Sequence variants of an antibody Fv designed against FliS

Target, the flagellar export chaperone FliS from Aneurinibacillus: MTNLAAQQYKQNSVLTATPGEVTLQLYNGLVKFIKMAIASAEQGEIQAVNTNLIKSQDILRELLCTLNMEYPVAKDMAAMYEYMLERLIKANTTKEQAIMEEVLGYAEDFRNTWQQALKLMK

Starting Fv: VH: QVQLVQSGAEVKKPGSSVKVSCKASGYTFTFNTISWVRQAPGQGLEWIGGILPLYEFTNYNAKFQGRVTITVDKSTTTAYMELSSLRSEDTAVYFCARLIYIDDNSAIDVWGQGTTVTVSS VL: DIQMTQSPSSLSASVGDRVTITCKASQSISDELAWYQQKPGKAPKFLIYAAGTLASGVPDRFSGSGSGTDFTLTISSLQPEDFATYFCQQTFDVPGTFGQGTKLEIK

Computed backbone of the complex, before any changes:
Amino acid sequence: MTNLAAQQYKQNSVLTATPGEVTLQLYNGLVKFIKMAIASAEQGEIQAVNTNLIKSQDILRELLCTLNMEYPVAKDMAAMYEYMLERLIKANTTKEQAIMEEVLGYAEDFRNTWQQALKLMK
Amino acid sequence: QVQLVQSGAEVKKPGSSVKVSCKASGYTFTFNTISWVRQAPGQGLEWIGGILPLYEFTNYNAKFQGRVTITVDKSTTTAYMELSSLRSEDTAVYFCARLIYIDDNSAIDVWGQGTTVTVSS
Amino acid sequence: DIQMTQSPSSLSASVGDRVTITCKASQSISDELAWYQQKPGKAPKFLIYAAGTLASGVPDRFSGSGSGTDFTLTISSLQPEDFATYFCQQTFDVPGTFGQGTKLEIK
């Protein structure tokens, strides 16, 4: 294995226990369901808000399960995923769109940053 | 405002090393790739490498592999590019640049002011 | 590596002219192309991403088009501040290679 190939394999496999494209799909789903929850809240569709926020929470739990905690950055990411999860639970209880939009911002940041990582490491 | 401020000009002898700093401000440093790009006098732009500070993932242009090291200090929101075994062909302006991701596309939206590195004996 | 070839390498024009700069990729890059403007002694400035989407604050006399391998940057009515060197960059694959540049000079 060449130094370049070993470096790329090491960087790509280090942060998560799943293939990088699966993690991207999880982020895409997280963003999608939060957006759908926001759109449902704007329409007054409370049951749809609940459904989409629960789906968003399930994705965050999956993201937590995929972290390789042997890497220092994974601790910081886990703390952020836990915060986002707590915020989405509160948003589902209160139906506050502002909380949904806060978490959407973080979800988009993580999704876009992971996309950059995949592209950089390709 | 998003800003990338680089260290000052350097004059170096062949065979030595140079380390250029890039201080970032006005955004969340860890979320955007910092690329390094150089421009020799009268020439175009050449990508050297990049780092994504959140994960500290790096990749380098194969032309520079083995001579370049890109690092970050997250606590000071500063990126560094070190180029070793300098030769006269390395004389250039060196830019750091922030990569953004928009609508599944990417681009460089902010450039540092550039650092002139002159390699002469 | 994906090679990006710009043409022309230089161009003389007058204020008010319509100018077109082309960029060709050595393989398909979909729409993953950016354009930058660079004035002498300055860092490049972000103009266009995704082949045709203007960056914030860029005047609408600038436009970009293309997909696959052939791309254009058009300035519909040239202004004095538009005299600069223009670079394309493919953002499809690493390394994100640049075209060699097109210098736009006042006639």

The site centres on a helical stretch of FliS from Asp109 to Met121. CDR-H2 covers a largely nonpolar patch around Met77, Trp114 and Ala117, CDR-H1 and CDR-H3 meet polar residues including Gln115 and Gln116, and the light chain reaches Lys119, Leu120 and Lys122. All structures and binding effects here come from computation rather than measurement.

Binder residues carry H: or L: for the heavy or light chain and are numbered sequentially along each. Target residues have no prefix. Each variant is built on and compared with the template, the best design so far.

Variant 1 is H:F57I/L:D93Q. H:Phe57 lies against Gln11, Ala117 and Met121, and L:Asp93 forms a salt bridge with Lys122. With both mutations, the binder likely ranks above the starting design, and it becomes the template. H:Ile57 trades Gln11 for Leu120, while L:Gln93 makes no lasting contact. Isoleucine may fit the nonpolar patch better, although neither mutation is tested alone.

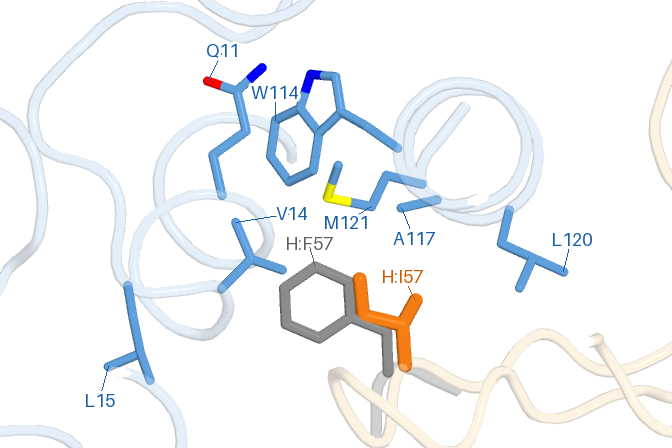
H:F57I (old side chain gray, new orange) with target residues in blue, including Ala117, Leu120 and Met121. Here and below, any dashes link polar atoms that lie close in one sampled model; only those that persist from model to model count as bonds in the text.

Variant 2, H:I57Y, replaces the isoleucine touching Ala117, Leu120 and Met121. Carrying it, the Fv is predicted to be a weaker binder than the template, which is retained. Tyrosine reaches Leu15 but leaves Leu120, suggesting that a flat ring fits here less well than a branched aliphatic group.

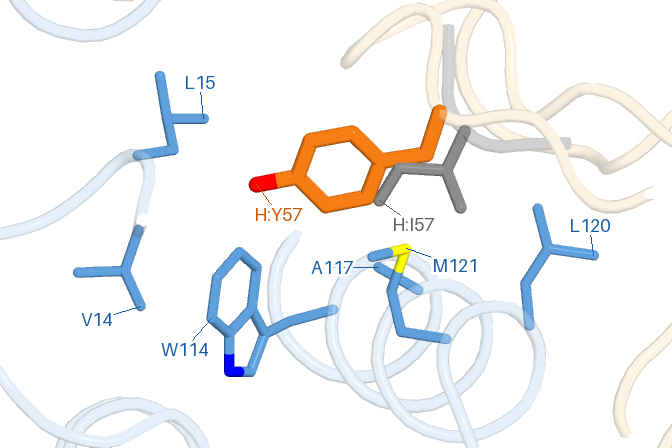
H:I57Y beside Leu15, Ala117, Leu120 and Met121.

Variant 3 is H:Y55I/H:Y101N. H:Tyr55 contacts Met77, Thr113, Trp114 and Ala117, while H:Tyr101 touches Asn112 and hydrogen-bonds to Gln115. The double substitution is predicted to reduce affinity and is dropped. H:Asn101 still engages both partners, but H:Ile55 reaches only Val73. Lost aromatic packing is a plausible cause, though the two effects are not separated.

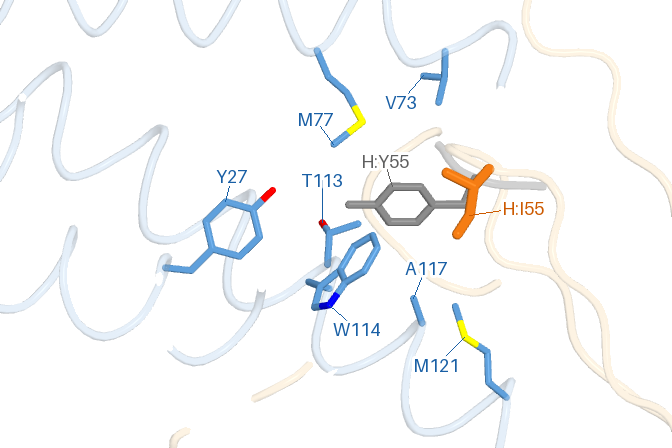
H:Y55I among Val73, Met77, Thr113 and Trp114.

Variant 4, H:S106F, changes a CDR-H3 serine that only grazes Lys119. With this mutation, the binder likely outranks the template, and it takes over that role. H:Phe106 rests against Gln115, Gln116 and Lys119, and the L:Phe92 backbone gains a hydrogen bond to Lys119. The ring probably buries the methylene groups of these long polar side chains.

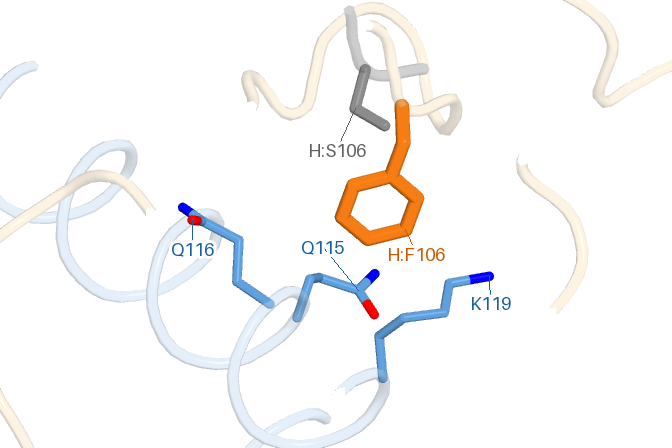
H:S106F beside Gln115, Gln116 and Lys119.

Variant 5 is H:T33L/H:Y101N. H:Thr33 makes backbone and side-chain hydrogen bonds with Gln116, and H:Tyr101 covers Asn112 and Gln115. Carrying both mutations, the Fv is expected to bind far more weakly than the template, so neither is kept. H:Leu33 touches Leu120 but retains only the backbone bond, while H:Asn101 bonds to Gln115 without the ring's packing. Either loss could contribute.

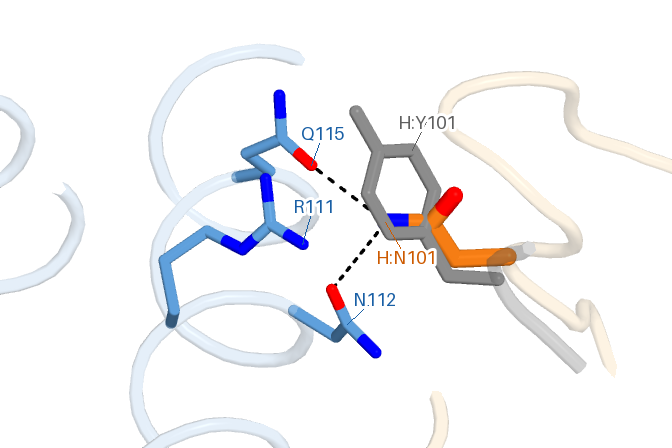
H:Y101N near Arg111, Asn112 and Gln115.

Variant 6, H:F106Y/L:V94E, alters the ring over Gln115, Gln116 and Lys119 and a CDR-L3 valine touching Lys119 and Leu120. The pair lowers predicted affinity and is set aside. H:Tyr106 bonds to the Gln115 backbone and L:Glu94 pairs with Lys119, but the links from H:Tyr101 to Gln115 and L:Glu32 to Lys119 disappear, as does the valine's Leu120 contact. The new polar groups may simply displace existing partners.

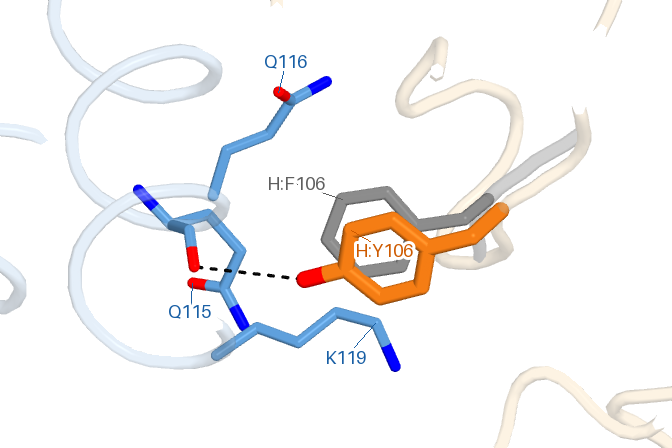
H:F106Y beside Gln115, Gln116 and Lys119.

Variant 7, L:G96F, replaces a CDR-L3 glycine that has no persistent target contact. With it, the binder likely ranks above the template, and the mutation is carried forward. L:Phe96 lies against Lys119, probably filling vacant space beside the lysine's hydrocarbon stem, although L:Val94 loses contact with Lys119 and H:Phe31 with Thr113 apart from a backbone bond.

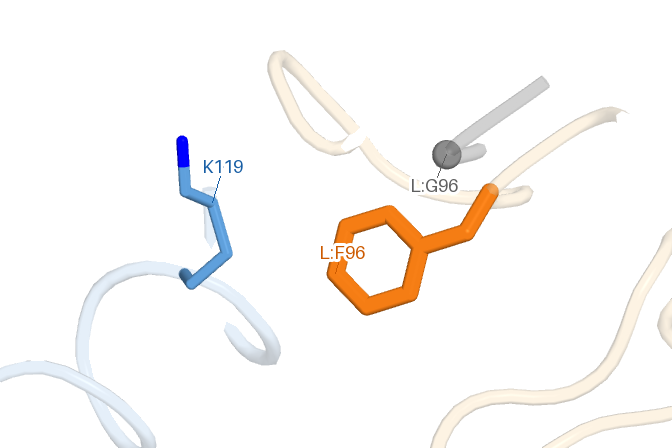
L:G96F next to Lys119.

Variant 8, H:I57W, returns to the isoleucine on Ala117, Leu120 and Met121. Carrying tryptophan, the Fv is modelled as a weaker binder, and the template stands. The indole touches Trp114 and Ala117 but loses Leu120 and Met121, again suggesting that this position prefers a compact side chain.

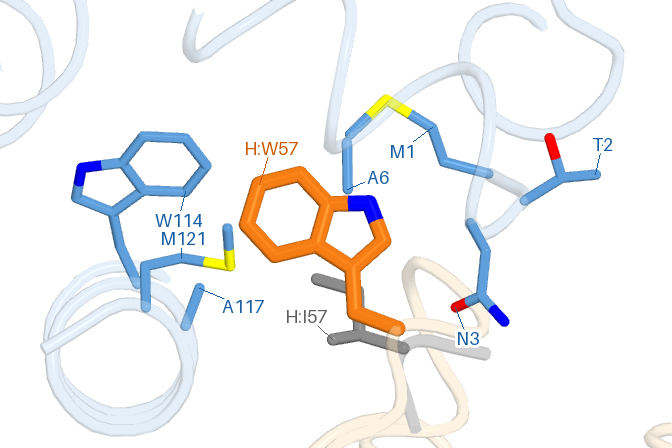
H:I57W with Trp114, Ala117, Met121 and the target's N-terminal residues.

Variant 9 is H:F31I/H:Y55F. H:Phe31, in CDR-H1, leans on Asp109 and makes backbone hydrogen bonds with Thr113 and Gln116, while H:Tyr55 occupies the Met77 and Trp114 patch. The substitutions sharply reduce computed affinity and are discarded. H:Ile31 loses the Thr113 bond, H:Phe55 exchanges Ala117 for Leu15 and Phe110, and H:Ile57 leaves Ala117 and Leu120. CDR-H2 appears to shift, but either mutation could be responsible.

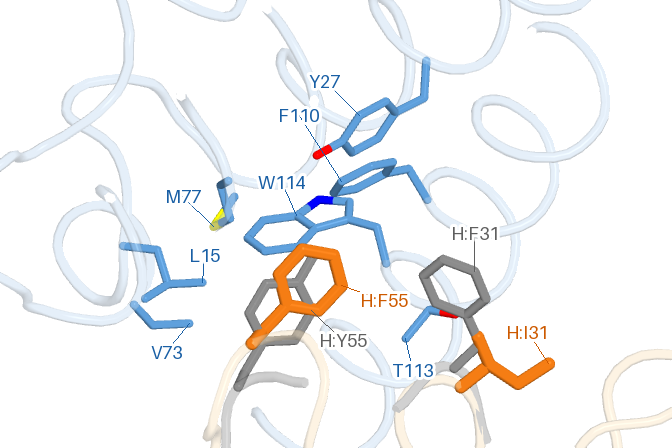
H:F31I/H:Y55F with Leu15, Met77, Phe110, Thr113 and Trp114.

Variant 10, L:F96Y, adds a hydroxyl to the ring touching Lys119. With it, the binder likely ranks far below the template, so phenylalanine stays. H:Phe31 loses both backbone hydrogen bonds and H:Ile57 leaves Ala117, even as L:Tyr96 bonds to the Lys119 backbone. Accommodating the hydroxyl may disturb how the heavy chain sits on the helix.

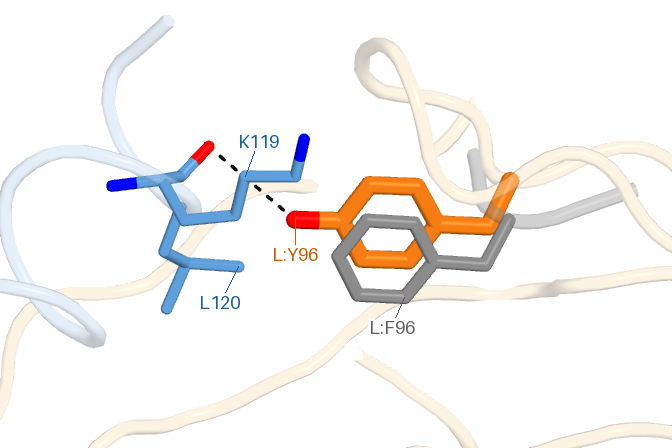
L:F96Y beside Lys119 and Leu120.

Variant 11 is H:T30Y/L:V94Y. H:Thr30 only brushes Thr113, and L:Val94 contacts Leu120. Carrying both tyrosines, the Fv is predicted to be a weaker binder than the template, which is kept. H:Tyr30 stays peripheral, L:Tyr94 touches Lys119 and Leu120, and H:Phe106 loses Gln115. Crowding near Lys119 is possible, but the contacts give no clear explanation.

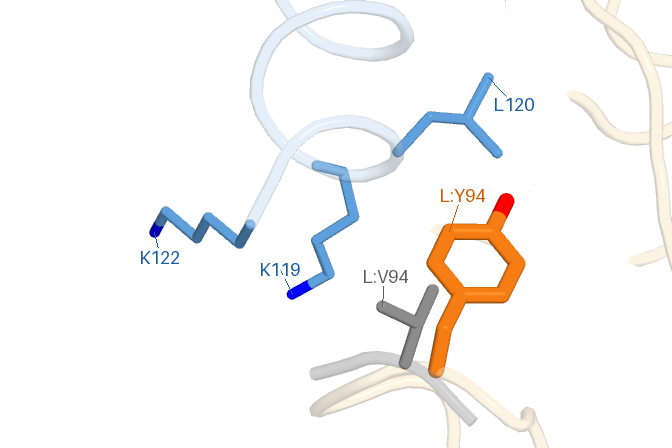
L:V94Y near Lys119, Leu120 and Lys122.

Variant 12, H:F106S/L:E32D, changes the ring on Gln115, Gln116 and Lys119 and the CDR-L1 glutamate paired with Lys119. The substitutions are expected to reduce affinity and are not adopted. Both new residues scarcely reach Lys119. The lost ring probably matters, given variant 4, and aspartate may be too short for the salt bridge.

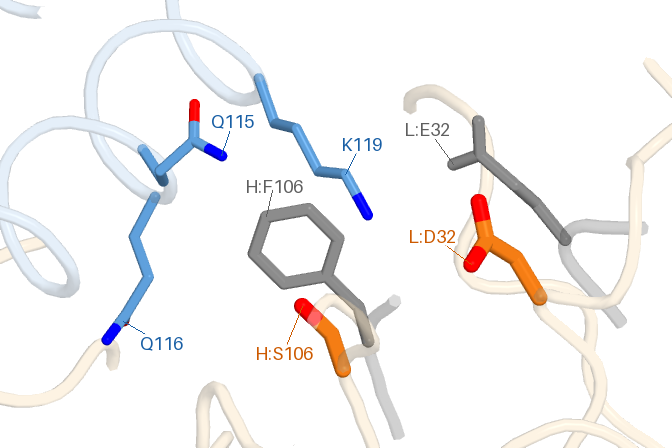
H:F106S/L:E32D with Gln115, Gln116 and Lys119.

Variant 13, H:F31A, replaces the residue that touches Asp109 and makes backbone bonds with Thr113 and Gln116. With alanine, the binder likely ranks far below the template, which is unchanged. Only glancing contacts remain at this position, while H:Leu54 leaves Phe110 and H:Tyr55 leaves Thr113. The ring may therefore position both its own backbone and neighbouring CDR-H2.

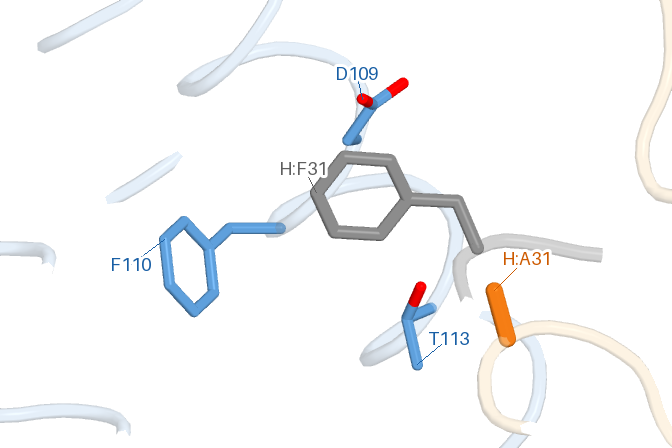
H:F31A near Asp109, Phe110 and Thr113.

Variant 14, H:L52E, alters a CDR-H2 leucine seated on Thr113, Gln116 and Ala117. Carrying glutamate, the Fv is expected to be a much weaker binder, and leucine is retained. H:Glu52 touches only Thr113, and H:Tyr55 leaves Ala117 while gaining a hydrogen bond to Tyr27. The likely cost is an unpaired charge on a surface suited to hydrophobic packing.

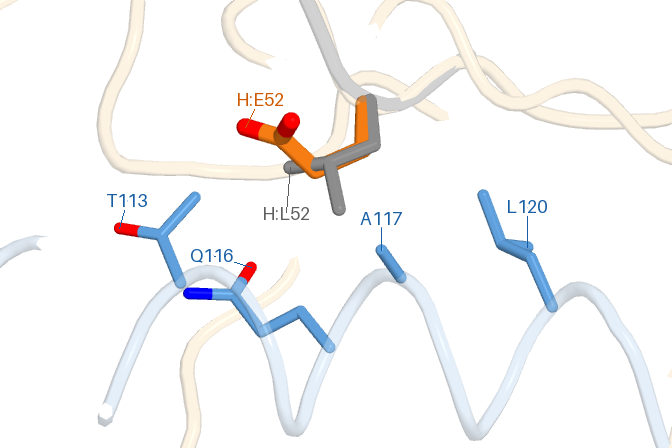
H:L52E with Thr113, Gln116, Ala117 and Leu120, the old binder superimposed on the new pose.

Variant 15, H:T30S, removes a methyl group from a residue that just reaches Thr113. The substitution is predicted to be roughly neutral for affinity, and the template remains. Serine makes the same marginal contact, so the methyl probably contributes little.

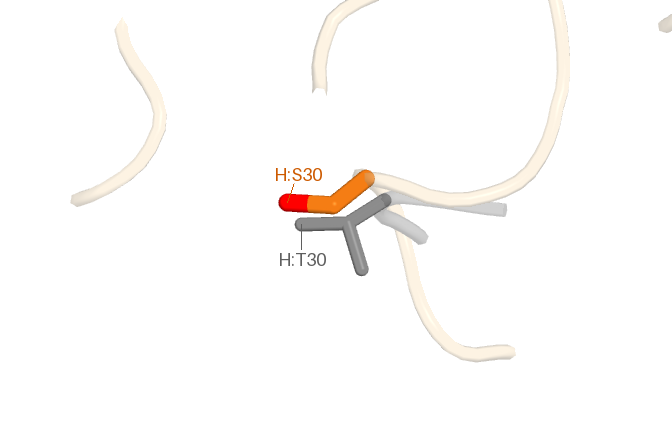
H:T30S, with no target residue close enough to be drawn.

Variant 16, H:F31Q/H:Y55W, changes the ring on Asp109 and the ring on the Met77 and Trp114 patch. With both mutations, the binder likely ranks far below the template, and neither is carried forward. H:Trp55 keeps the tyrosine's contacts and adds Val73, whereas H:Gln31 touches Asp109 but loses both backbone bonds. The resemblance to variant 13 points to H:Gln31, without excluding a cost from tryptophan.

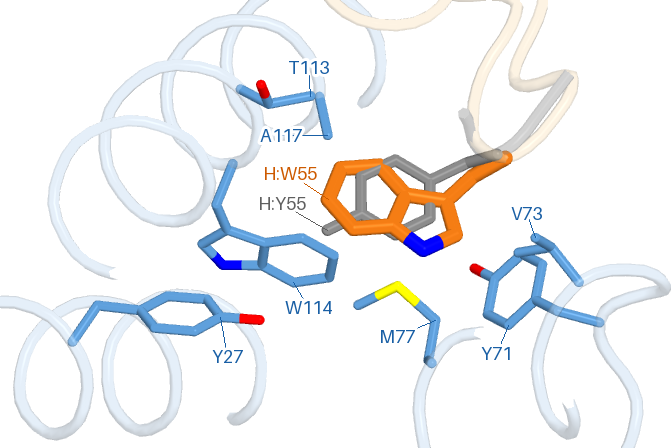
H:Y55W among Val73, Met77, Thr113, Trp114 and Ala117.

Variant 17 is H:L54G/H:Y101S. H:Leu54 contacts Phe110 and Thr113, and H:Tyr101 contacts Asn112 and Gln115. Carrying both mutations, the Fv is predicted to bind about as well as the template, which is kept. H:Gly54 skims Pro72 and Val73, while H:Ser101 hydrogen-bonds to Gln116 and the Asn112 backbone. These bonds, with new CDR-H2 contacts to Tyr71 and Pro72, may offset the lost packing.

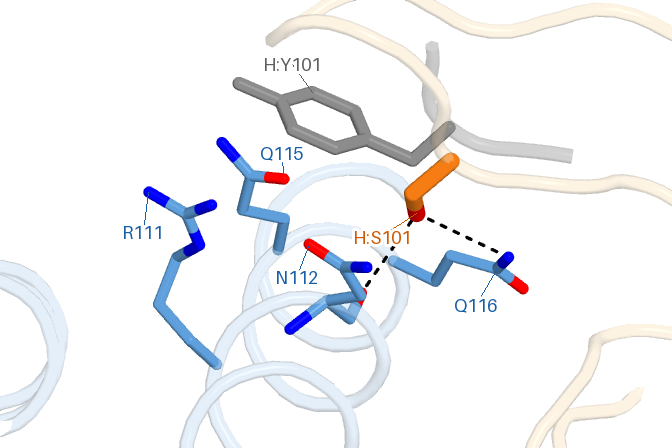
H:Y101S near Arg111, Asn112, Gln115 and Gln116.

The best design overall is variant 7, which carries H:F57I/H:S106F/L:D93Q/L:G96F. It is predicted to bind far better than the starting Fv, and its interface is modelled with confidence.

Final Fv: VH: QVQLVQSGAEVKKPGSSVKVSCKASGYTFTFNTISWVRQAPGQGLEWIGGILPLYEITNYNAKFQGRVTITVDKSTTTAYMELSSLRSEDTAVYFCARLIYIDDNFAIDVWGQGTTVTVSS VL: DIQMTQSPSSLSASVGDRVTITCKASQSISDELAWYQQKPGKAPKFLIYAAGTLASGVPDRFSGSGSGTDFTLTISSLQPEDFATYFCQQTFQVPFTFGQGTKLEIK

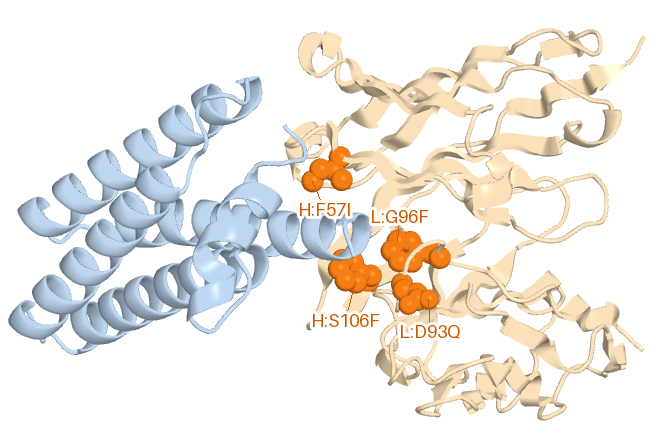
The final complex, with FliS pale blue, the Fv pale orange and side chains that differ from the start as orange spheres.

The predictions favor a binder that packs nonpolar side chains along the FliS helix while preserving hydrogen bonds to Thr113 and Gln116. Single mutations support phenylalanine at H:31, an uncharged hydrophobe such as leucine at H:52, and isoleucine over tyrosine or tryptophan at H:57. Around Lys119, they support phenylalanine at both H:106 and L:96. Paired mutations argue, less firmly, for keeping H:Thr33 bonded to Gln116, H:Tyr55 on the Met77 and Trp114 patch, L:Val94 on Leu120 and L:Glu32 paired with Lys119.

There appears to be more freedom elsewhere: H:30 accepts serine, H:54 and H:101 tolerate glycine and serine together, and the salt bridge to Lys122 seems dispensable. The predictions disfavor a negative charge at H:52, removal of the ring at H:31 and a hydroxyl on the ring at L:96. More generally, they caution against adding polar contacts around Lys119 at the expense of those already holding the helix.